Substitutions in a nanobody designed against a DUF4180 domain protein

The starting design is a 115-residue nanobody, modelled against a largely helical surface of a DUF4180 domain-containing protein from Chloroflexota. Every structure and every effect on binding described here comes from computation rather than experiment.

Target sequence: MNYTLISTGNRSFLACSPDGPDSRVQSERDALDLVAACGENGTENLLLPAGCLNEDFFRLSTGLAGAILLKFSNYHIRCALVLSSEQAHRGRFAELVLEANRRNRELHFFTRSAEAERWLIDEGG

Starting nanobody: QLQLVESGGGLVQAGGSMRLSCAASRNIDNALNGWHRQAPGKQRELVAKINNRGTRYADSVKGRFTISRDNTKNTVYLQMNSLKVEDTAVYYCAALDYSNREEYWGQGTQVTVSS

Modelled complex:
């Protein structure tokens, strides 16, 4: 998985991109690696495209989404996830998307990366 | 391996102060250090974190709690002022070591705030 620190004005975020199918986030350890990468780069803001997530993330019964997102929440990582429209409306996962987008200040789901980037740089805290 | 040992917890009246200490068995300069807490029936939550770039606090403790780190003693502190009953929890010291990307936890120390 590749990381790029993007800075605009007084805001910054760590942008993730896929580096092949074997580099996807699939465990709490991978979430901790992202927490560490944010800390080392001096940001609390993370852009996470769906291509960086193992497919089990989108199946709530695996517990993977809960484990990863809780780790981000525990470390106050402000995370924008960019999903396909199909993923955002998928079954029980769609309920997670709606709940997060309605109430969570540190987690938001998008279907367009430009909106995610604006959200990461517009919210100062 | 990194061992973390918390101390300083106990019983305190609301409005009081308490200082927690977390002694690390080796150098912690290249780490994200944190204090977390878990109240009965609740999820563990980050209270404060510190690395070489700065500090961050949960909204519920801003202005009341201060995290600091003494790298010559390999010790992380949490100064807790203006304590409230809702601060009652087991407090855990944690370190995320950047060099090996491993997370280490202490055993926890009980803080009880009575009215």
């Amino acid at each position: 998985m590749n990381y790029t620190l993007i800075s605009t004005g007084n805001r910054s975020f760590l942008a993730c991109s896929p580096d092949g199918p074997d580099s996807r986030v699939q465990s709490e350890r991978d979430a901790l690696d992202l927490v560490a990468a944010c800390g080392e780069n001096g940001t609390e803001n993370l852009l996470l495209p769906a291509g960086c997530l193992n497919e089990d993330f989108f199946r709530l019964s695996t517990g993977l989404a809960g484990a990863i997102l809780l780790k981000f929440s525990n470390y106050h990582i402000r995370c924008a996830l960019v999903l396909s429209s199909e993923q955002a409306h998928r079954g029980r996962f769609a309920e997670l998307v709606l709940e997060a987008n309605r109430r969570n200040r540190e987690l938001h789901f998008f279907t367009r990366s430009a909106e995610a980037e604006r959200w990461l740089i517009d919210e100062g805290g | 391996q990194l061992q973390l040992v918390e101390s300083g917890g106990g019983l305190v009246q609301a409005g009081g102060s308490m200082r927690l200490s977390c002694a690390a068995s080796r150098n912690i300069d290249n780490a994200l250090n944190g204090w977390h807490r878990q109240a009965p029936g609740k999820q563990r939550e980050l209270v404060a974190k510190i690395n070489n770039r700065g500090t961050r606090y949960a909204d519920s403790v801003k202005g009341r709690f201060t995290i600091s780190r003494d790298n010559t003693k390999n010790t992380v502190y949490l100064q807790m002022n203006s304590l409230k009953v809702e601060d009652t929890a087991v407090y855990y010291c944690a370190a995320l070591d950047y060099s090996n990307r491993e997370e280490y936890w202490g055993q926890g120390t009980q803080v009880t705030v009575s009215s």

Numbering is sequential along each chain, with no antibody scheme. In CDR3, Leu96 and Tyr98 cover the target helix from Leu32 to Glu40, while Arg101, Glu102 and Glu103 form salt bridges with target Glu40, Arg29 and Lys71, respectively. In CDR2, Lys49 and Arg56 pair with target Glu44. The nanobody's own Leu32 rests on target Tyr75, and its framework Leu46 on target Asn74 and His76. Each mutant is made from, and compared with, the working design, meaning the best so far.

1. A94M replaces a CDR3 alanine that has no stable target contact. As far as predicted binding goes, the substitution is about neutral, and it is not kept. Met94 reaches target Tyr75, but the added contact seems to bring little.

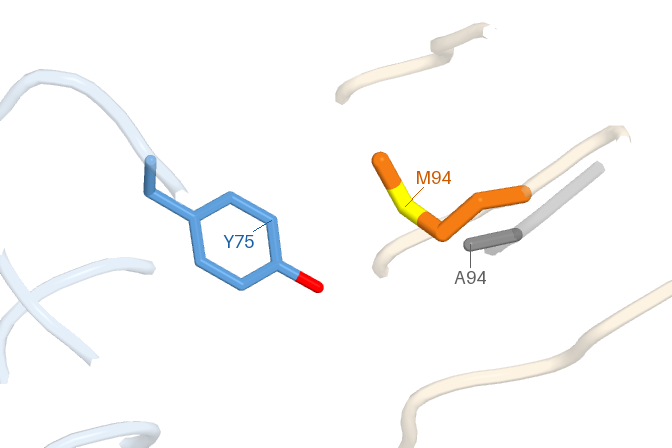
A94M beside target Tyr75, with the old side chain gray, the new one orange and target residues blue. Only one of the repeated predictions is pictured each time, with dashes for its possible hydrogen bonds; the discussion ignores those that don't recur across predictions.

2. R56N alters the CDR2 arginine that pairs with target Glu44. The mutant roughly ties with the working design on predicted affinity, and Arg56 stays. Asn56 hydrogen-bonds to target Glu44 and His76, which may compensate for the salt bridge.

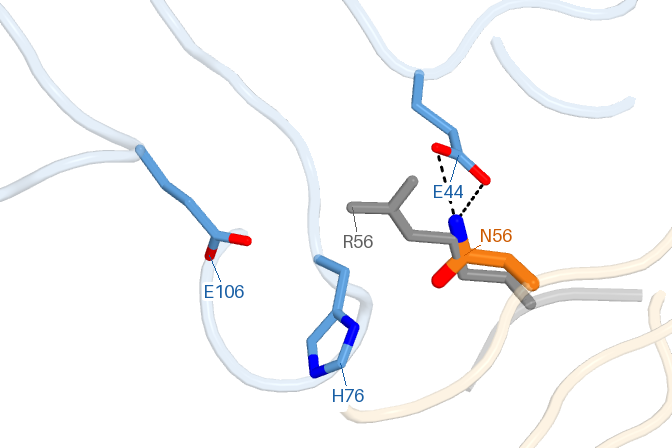
R56N with target Glu44, His76 and Glu106.

3. L96Y replaces the leucine lying against target Leu32, Val35 and Ala36. Predicted binding deteriorates, and the substitution is dropped. No reliable bound arrangement emerges, so it is only conjecture that this nonpolar patch accommodates a hydroxyl-bearing ring poorly.

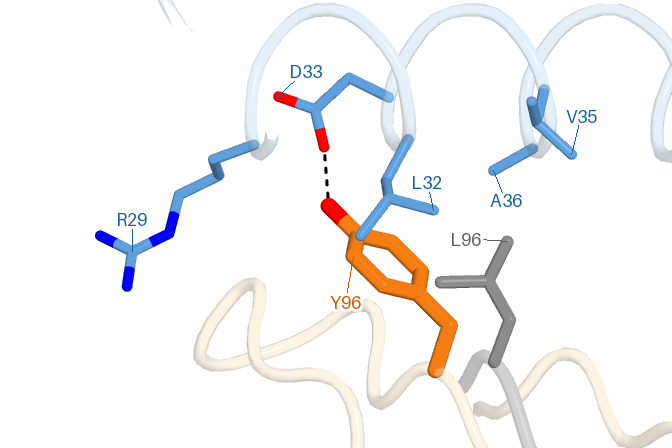
L96Y with target Leu32, Val35, Ala36 and their neighbors.

4. L96F/E102P changes the same leucine and the glutamate paired with target Arg29. The nanobody is predicted to bind far less tightly, and the pair is discarded. Its placement is again uncertain. Proline removes a charge and may distort CDR3, but the two effects cannot be separated.

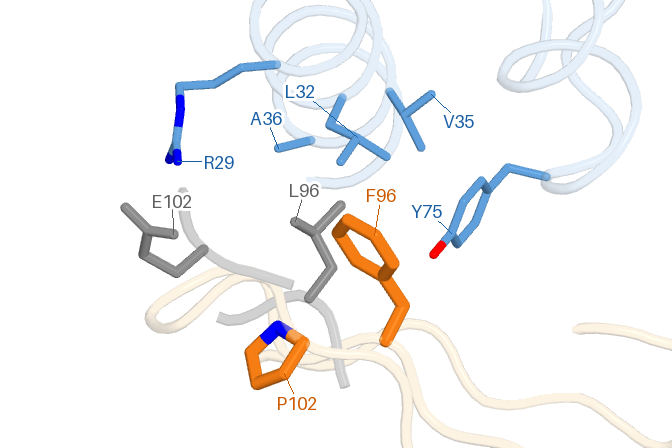
L96F/E102P with target Arg29, Leu32, Val35, Ala36 and Tyr75.

5. R53K/R56K exchanges two CDR2 arginines: Arg53 touches target Gly42 and hydrogen-bonds to the Glu40 backbone, while Arg56 pairs with target Glu44. For predicted binding the pair is beneficial, and it enters the working design. Lys53 lies against target Gly42 and Lys56 against Glu44, and nanobody Asp59 gains a salt bridge to target Arg105. Slimmer side chains of the same charge may let the loop settle better, though neither substitution can be credited alone.

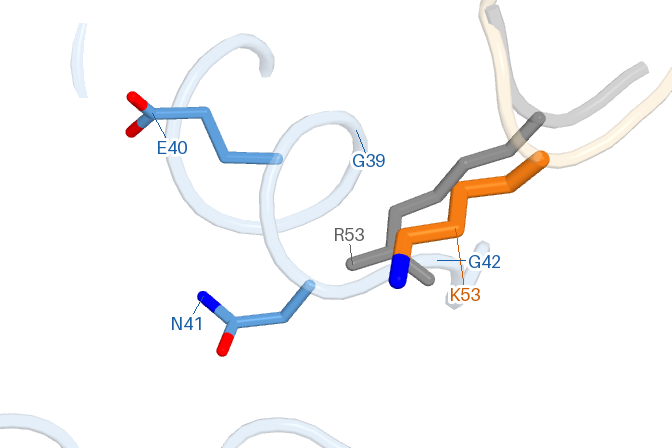
R53K with target Gly39, Glu40, Asn41 and Gly42.

6. Y57F/R101G changes Tyr57, which has no lasting target contact, and Arg101, which here touches target Ala36, pairs with Glu40 and hydrogen-bonds to Tyr3 and the Asp33 backbone. The mutant loses heavily on predicted affinity and is set aside. Phe57 remains uninvolved and Gly101 only grazes the helix. Losing the arginine is the likelier cause, although it is not isolated here.

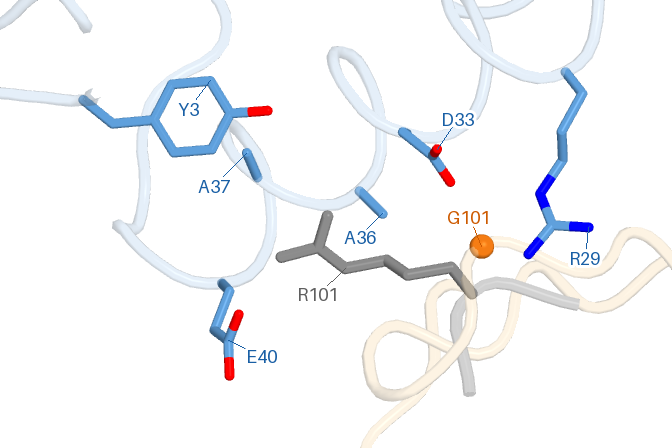
R101G with target Tyr3, Arg29, Asp33, Ala36, Ala37 and Glu40.

7. A58Y enlarges a CDR2 alanine that just brushes target His76. Predicted binding improves, and Tyr58 is carried forward. Its ring lies against His76 and it hydrogen-bonds to target Glu44, which also gains a salt bridge from nanobody Lys56. These gains apparently outweigh the loss of the nanobody's Asp59 salt bridge and of the hydrogen bond from its Lys49 to the target Tyr75 backbone.

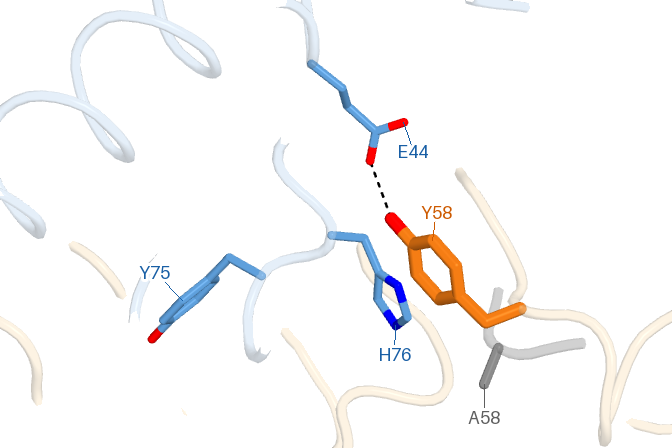
A58Y with target Glu44, Tyr75 and His76.

8. L96F/D97I/N100T alters three CDR3 residues, of which only Leu96 steadily contacts the target, at Leu32, Val35 and Ala36. The nanobody is predicted to bind more tightly, and all three substitutions are kept. Phe96 retains those contacts and adds target Tyr75, whereas Ile97 makes no stable contact and Thr100 skims target Arg29. Nanobody Lys49 also regains its hydrogen bond. Broader nonpolar coverage by the ring is plausible but unproven as the cause. Phenylalanine is at least tolerated here, which casts suspicion on the proline in mutant 4.

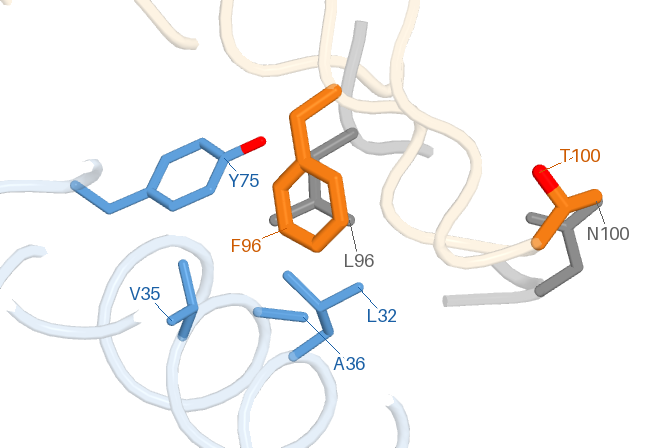
L96F/N100T with target Leu32, Val35, Ala36 and Tyr75.

9. K53R/Y58A restores two starting residues, replacing the lysine now against target Glu40 and Gly42 and the tyrosine engaging Glu44 and His76. For predicted binding the pair is strongly detrimental, and it is not adopted. Arg53 hydrogen-bonds to the target Glu40 backbone and touches Asn41 and Gly42, while Ala58 holds no stable contact. Given mutant 7, removing the tyrosine probably explains at least part of the decline.

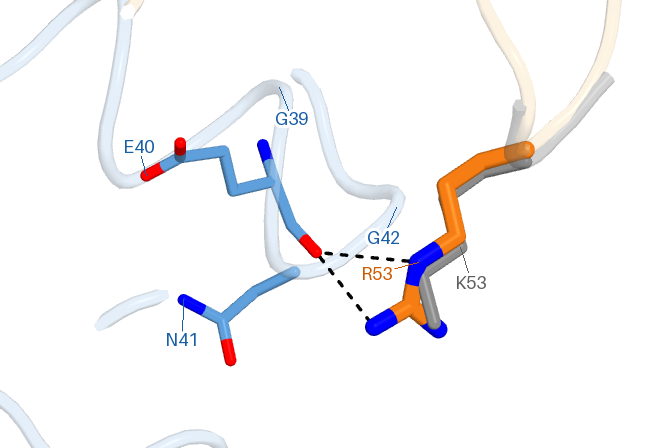
K53R with target Gly39, Glu40, Asn41 and Gly42.

10. I28T replaces a CDR1 isoleucine with no persistent target contact. The mutant wins on predicted affinity and becomes the working design. Thr28 has no such contact either, but nanobody Asn30 gains a hydrogen bond to target Glu40, and Leu46 a backbone hydrogen bond to target His76. The effect is presumably indirect, perhaps through a shift in CDR1.

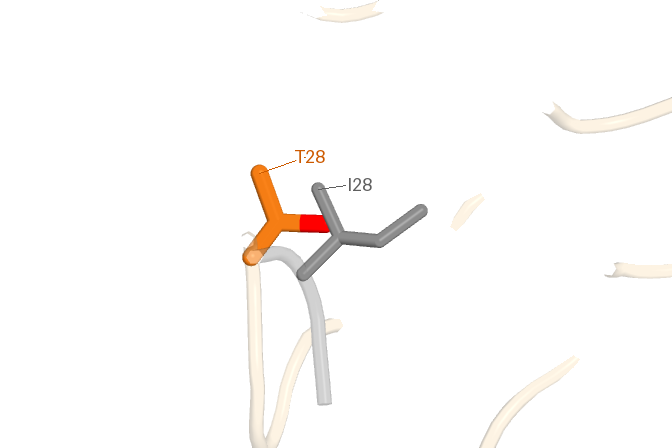
I28T, with no target residue close enough to be drawn.

11. Y98I replaces the CDR3 ring spanning target Ala36, Gly39 and Glu40. Predicted binding deteriorates sharply, so Tyr98 stays. Ile98 misses Gly39, and the nanobody loses its Asn30 hydrogen bond and Lys49 salt bridge. A flat ring probably covers the surface left open by glycine better than a short, branched side chain does.

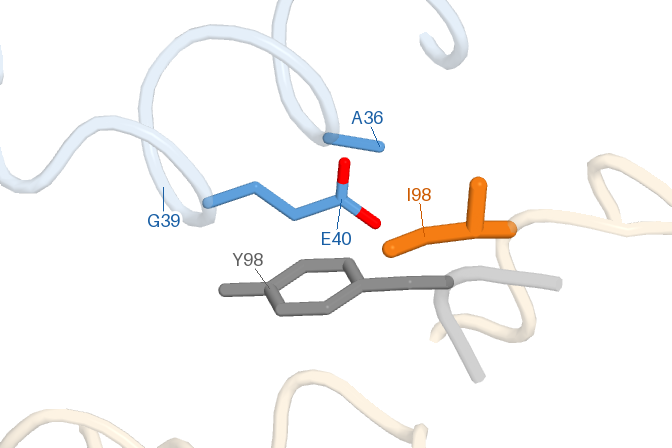
Y98I with target Ala36, Gly39 and Glu40.

12. K49F/R101K changes Lys49, which engages target Glu44 and the Tyr75 backbone, and Arg101, which now lies along target Arg29, Asp33 and Ala36 and pairs with Asp33. The nanobody is expected to bind far less tightly, and neither substitution is kept. Lys101 preserves the salt bridge, whereas Phe49 touches only target His76. Losing the polar contacts of Lys49 is thus the more likely cause, though R101K may contribute.

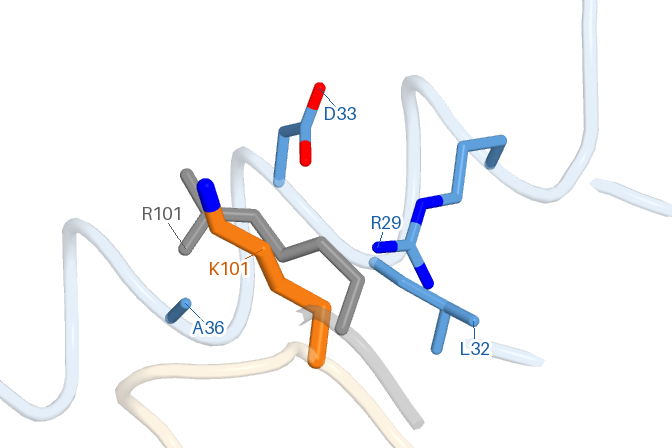
R101K with target Arg29, Leu32, Asp33 and Ala36.

13. N51F replaces a CDR2 asparagine that hydrogen-bonds to the backbone of target Gly39. As far as computed binding goes, it is highly detrimental, and Asn51 remains. The complex cannot be modelled with confidence. Phenylalanine cannot make that bond and may be too bulky so near the target backbone.

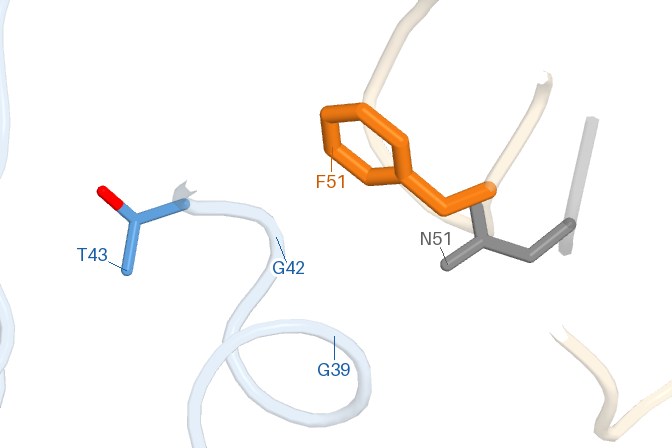
N51F with target Gly39, Gly42 and Thr43.

14. L32I exchanges the CDR1 leucine resting on target Tyr75 for its isomer. The mutant loses by a wide margin on predicted affinity and is discarded. Ile32 still touches Tyr75, so its own contacts do not explain the result. Branching nearer the backbone may shift the nanobody, whose Asn30 and Leu46 both lose hydrogen bonds to the target.

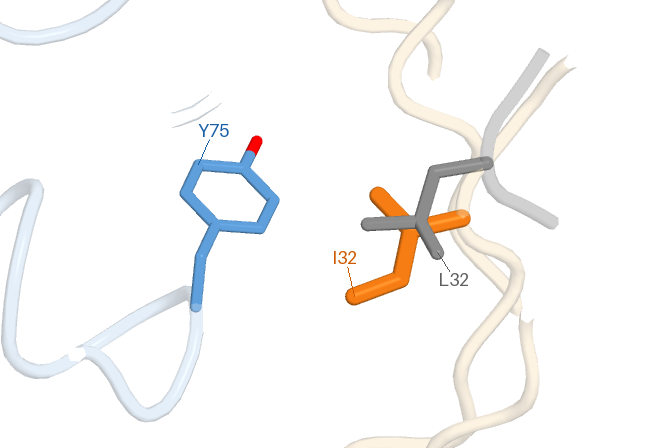
L32I with target Tyr75.

15. R101F replaces the arginine that pairs with target Asp33 while lying close to the like-charged Arg29. Modelled binding deteriorates greatly, and the substitution is dropped. Phe101 covers target Arg29, Leu32, Asp33 and Ala36 without a salt bridge, and nanobody Asn30 and Lys49 lose hydrogen bonds. Pairing with Asp33 seems to matter more than relieving repulsion from Arg29.

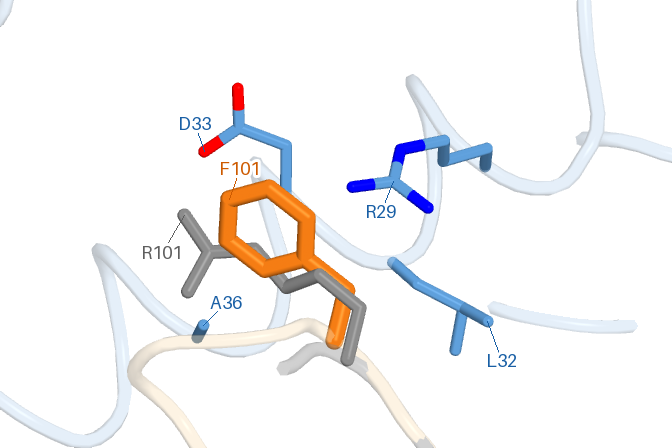
R101F with target Arg29, Leu32, Asp33 and Ala36.

16. R101Y puts tyrosine in place of the same arginine, the partner of target Asp33. The nanobody is predicted to bind much less tightly, and Arg101 is retained. There is no dependable model of the contacts, but the outcome again suggests a preference for positive charge here.

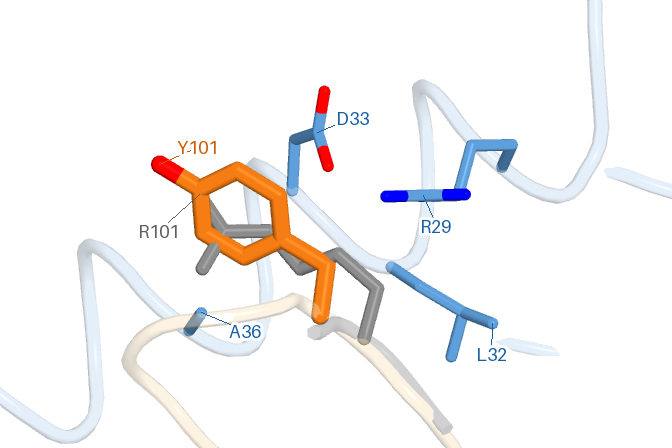
R101Y with target Arg29, Leu32, Asp33 and Ala36.

The best design overall is mutant 10, which carries I28T/R53K/R56K/A58Y/L96F/D97I/N100T. Its predicted binding is far better than that of the starting design, and its interface is modelled with confidence.

Final nanobody: QLQLVESGGGLVQAGGSMRLSCAASRNTDNALNGWHRQAPGKQRELVAKINNKGTKYYDSVKGRFTISRDNTKNTVYLQMNSLKVEDTAVYYCAAFIYSTREEYWGQGTQVTVSS

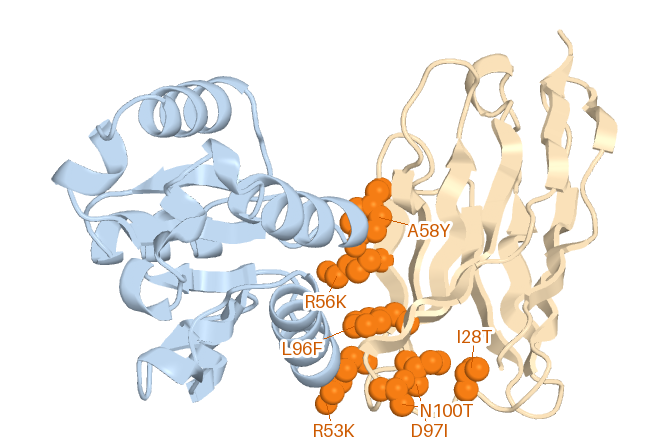
The whole final complex, with the target pale blue, the nanobody pale orange and side chains that differ from the start as orange spheres.

The predictions favor a binder that covers the target helix with rings and surrounds them with complementary charges. In CDR3, this means phenylalanine at 96 over target Leu32, Val35, Ala36 and Tyr75, tyrosine at 98 across Gly39, and arginine at 101 beside Asp33. Nanobody Glu103, never varied, engages target Lys71 and Tyr75. In CDR2, the favored design offers Lys49 and Tyr58 to target Glu44, with that tyrosine also against His76, and a small hydrogen-bond donor at 51 to the Gly39 backbone. Lysines at binder positions 53 and 56 are supported as a pair, just as Phe96 is supported only alongside Ile97 and Thr100. In CDR1, the predictions prefer leucine at 32 and threonine at 28. They argue against tyrosine at 96, isoleucine at 32 or 98, phenylalanine at 51 and uncharged rings at 101 and, less directly, against phenylalanine at 49, glycine at 101 and proline at 102.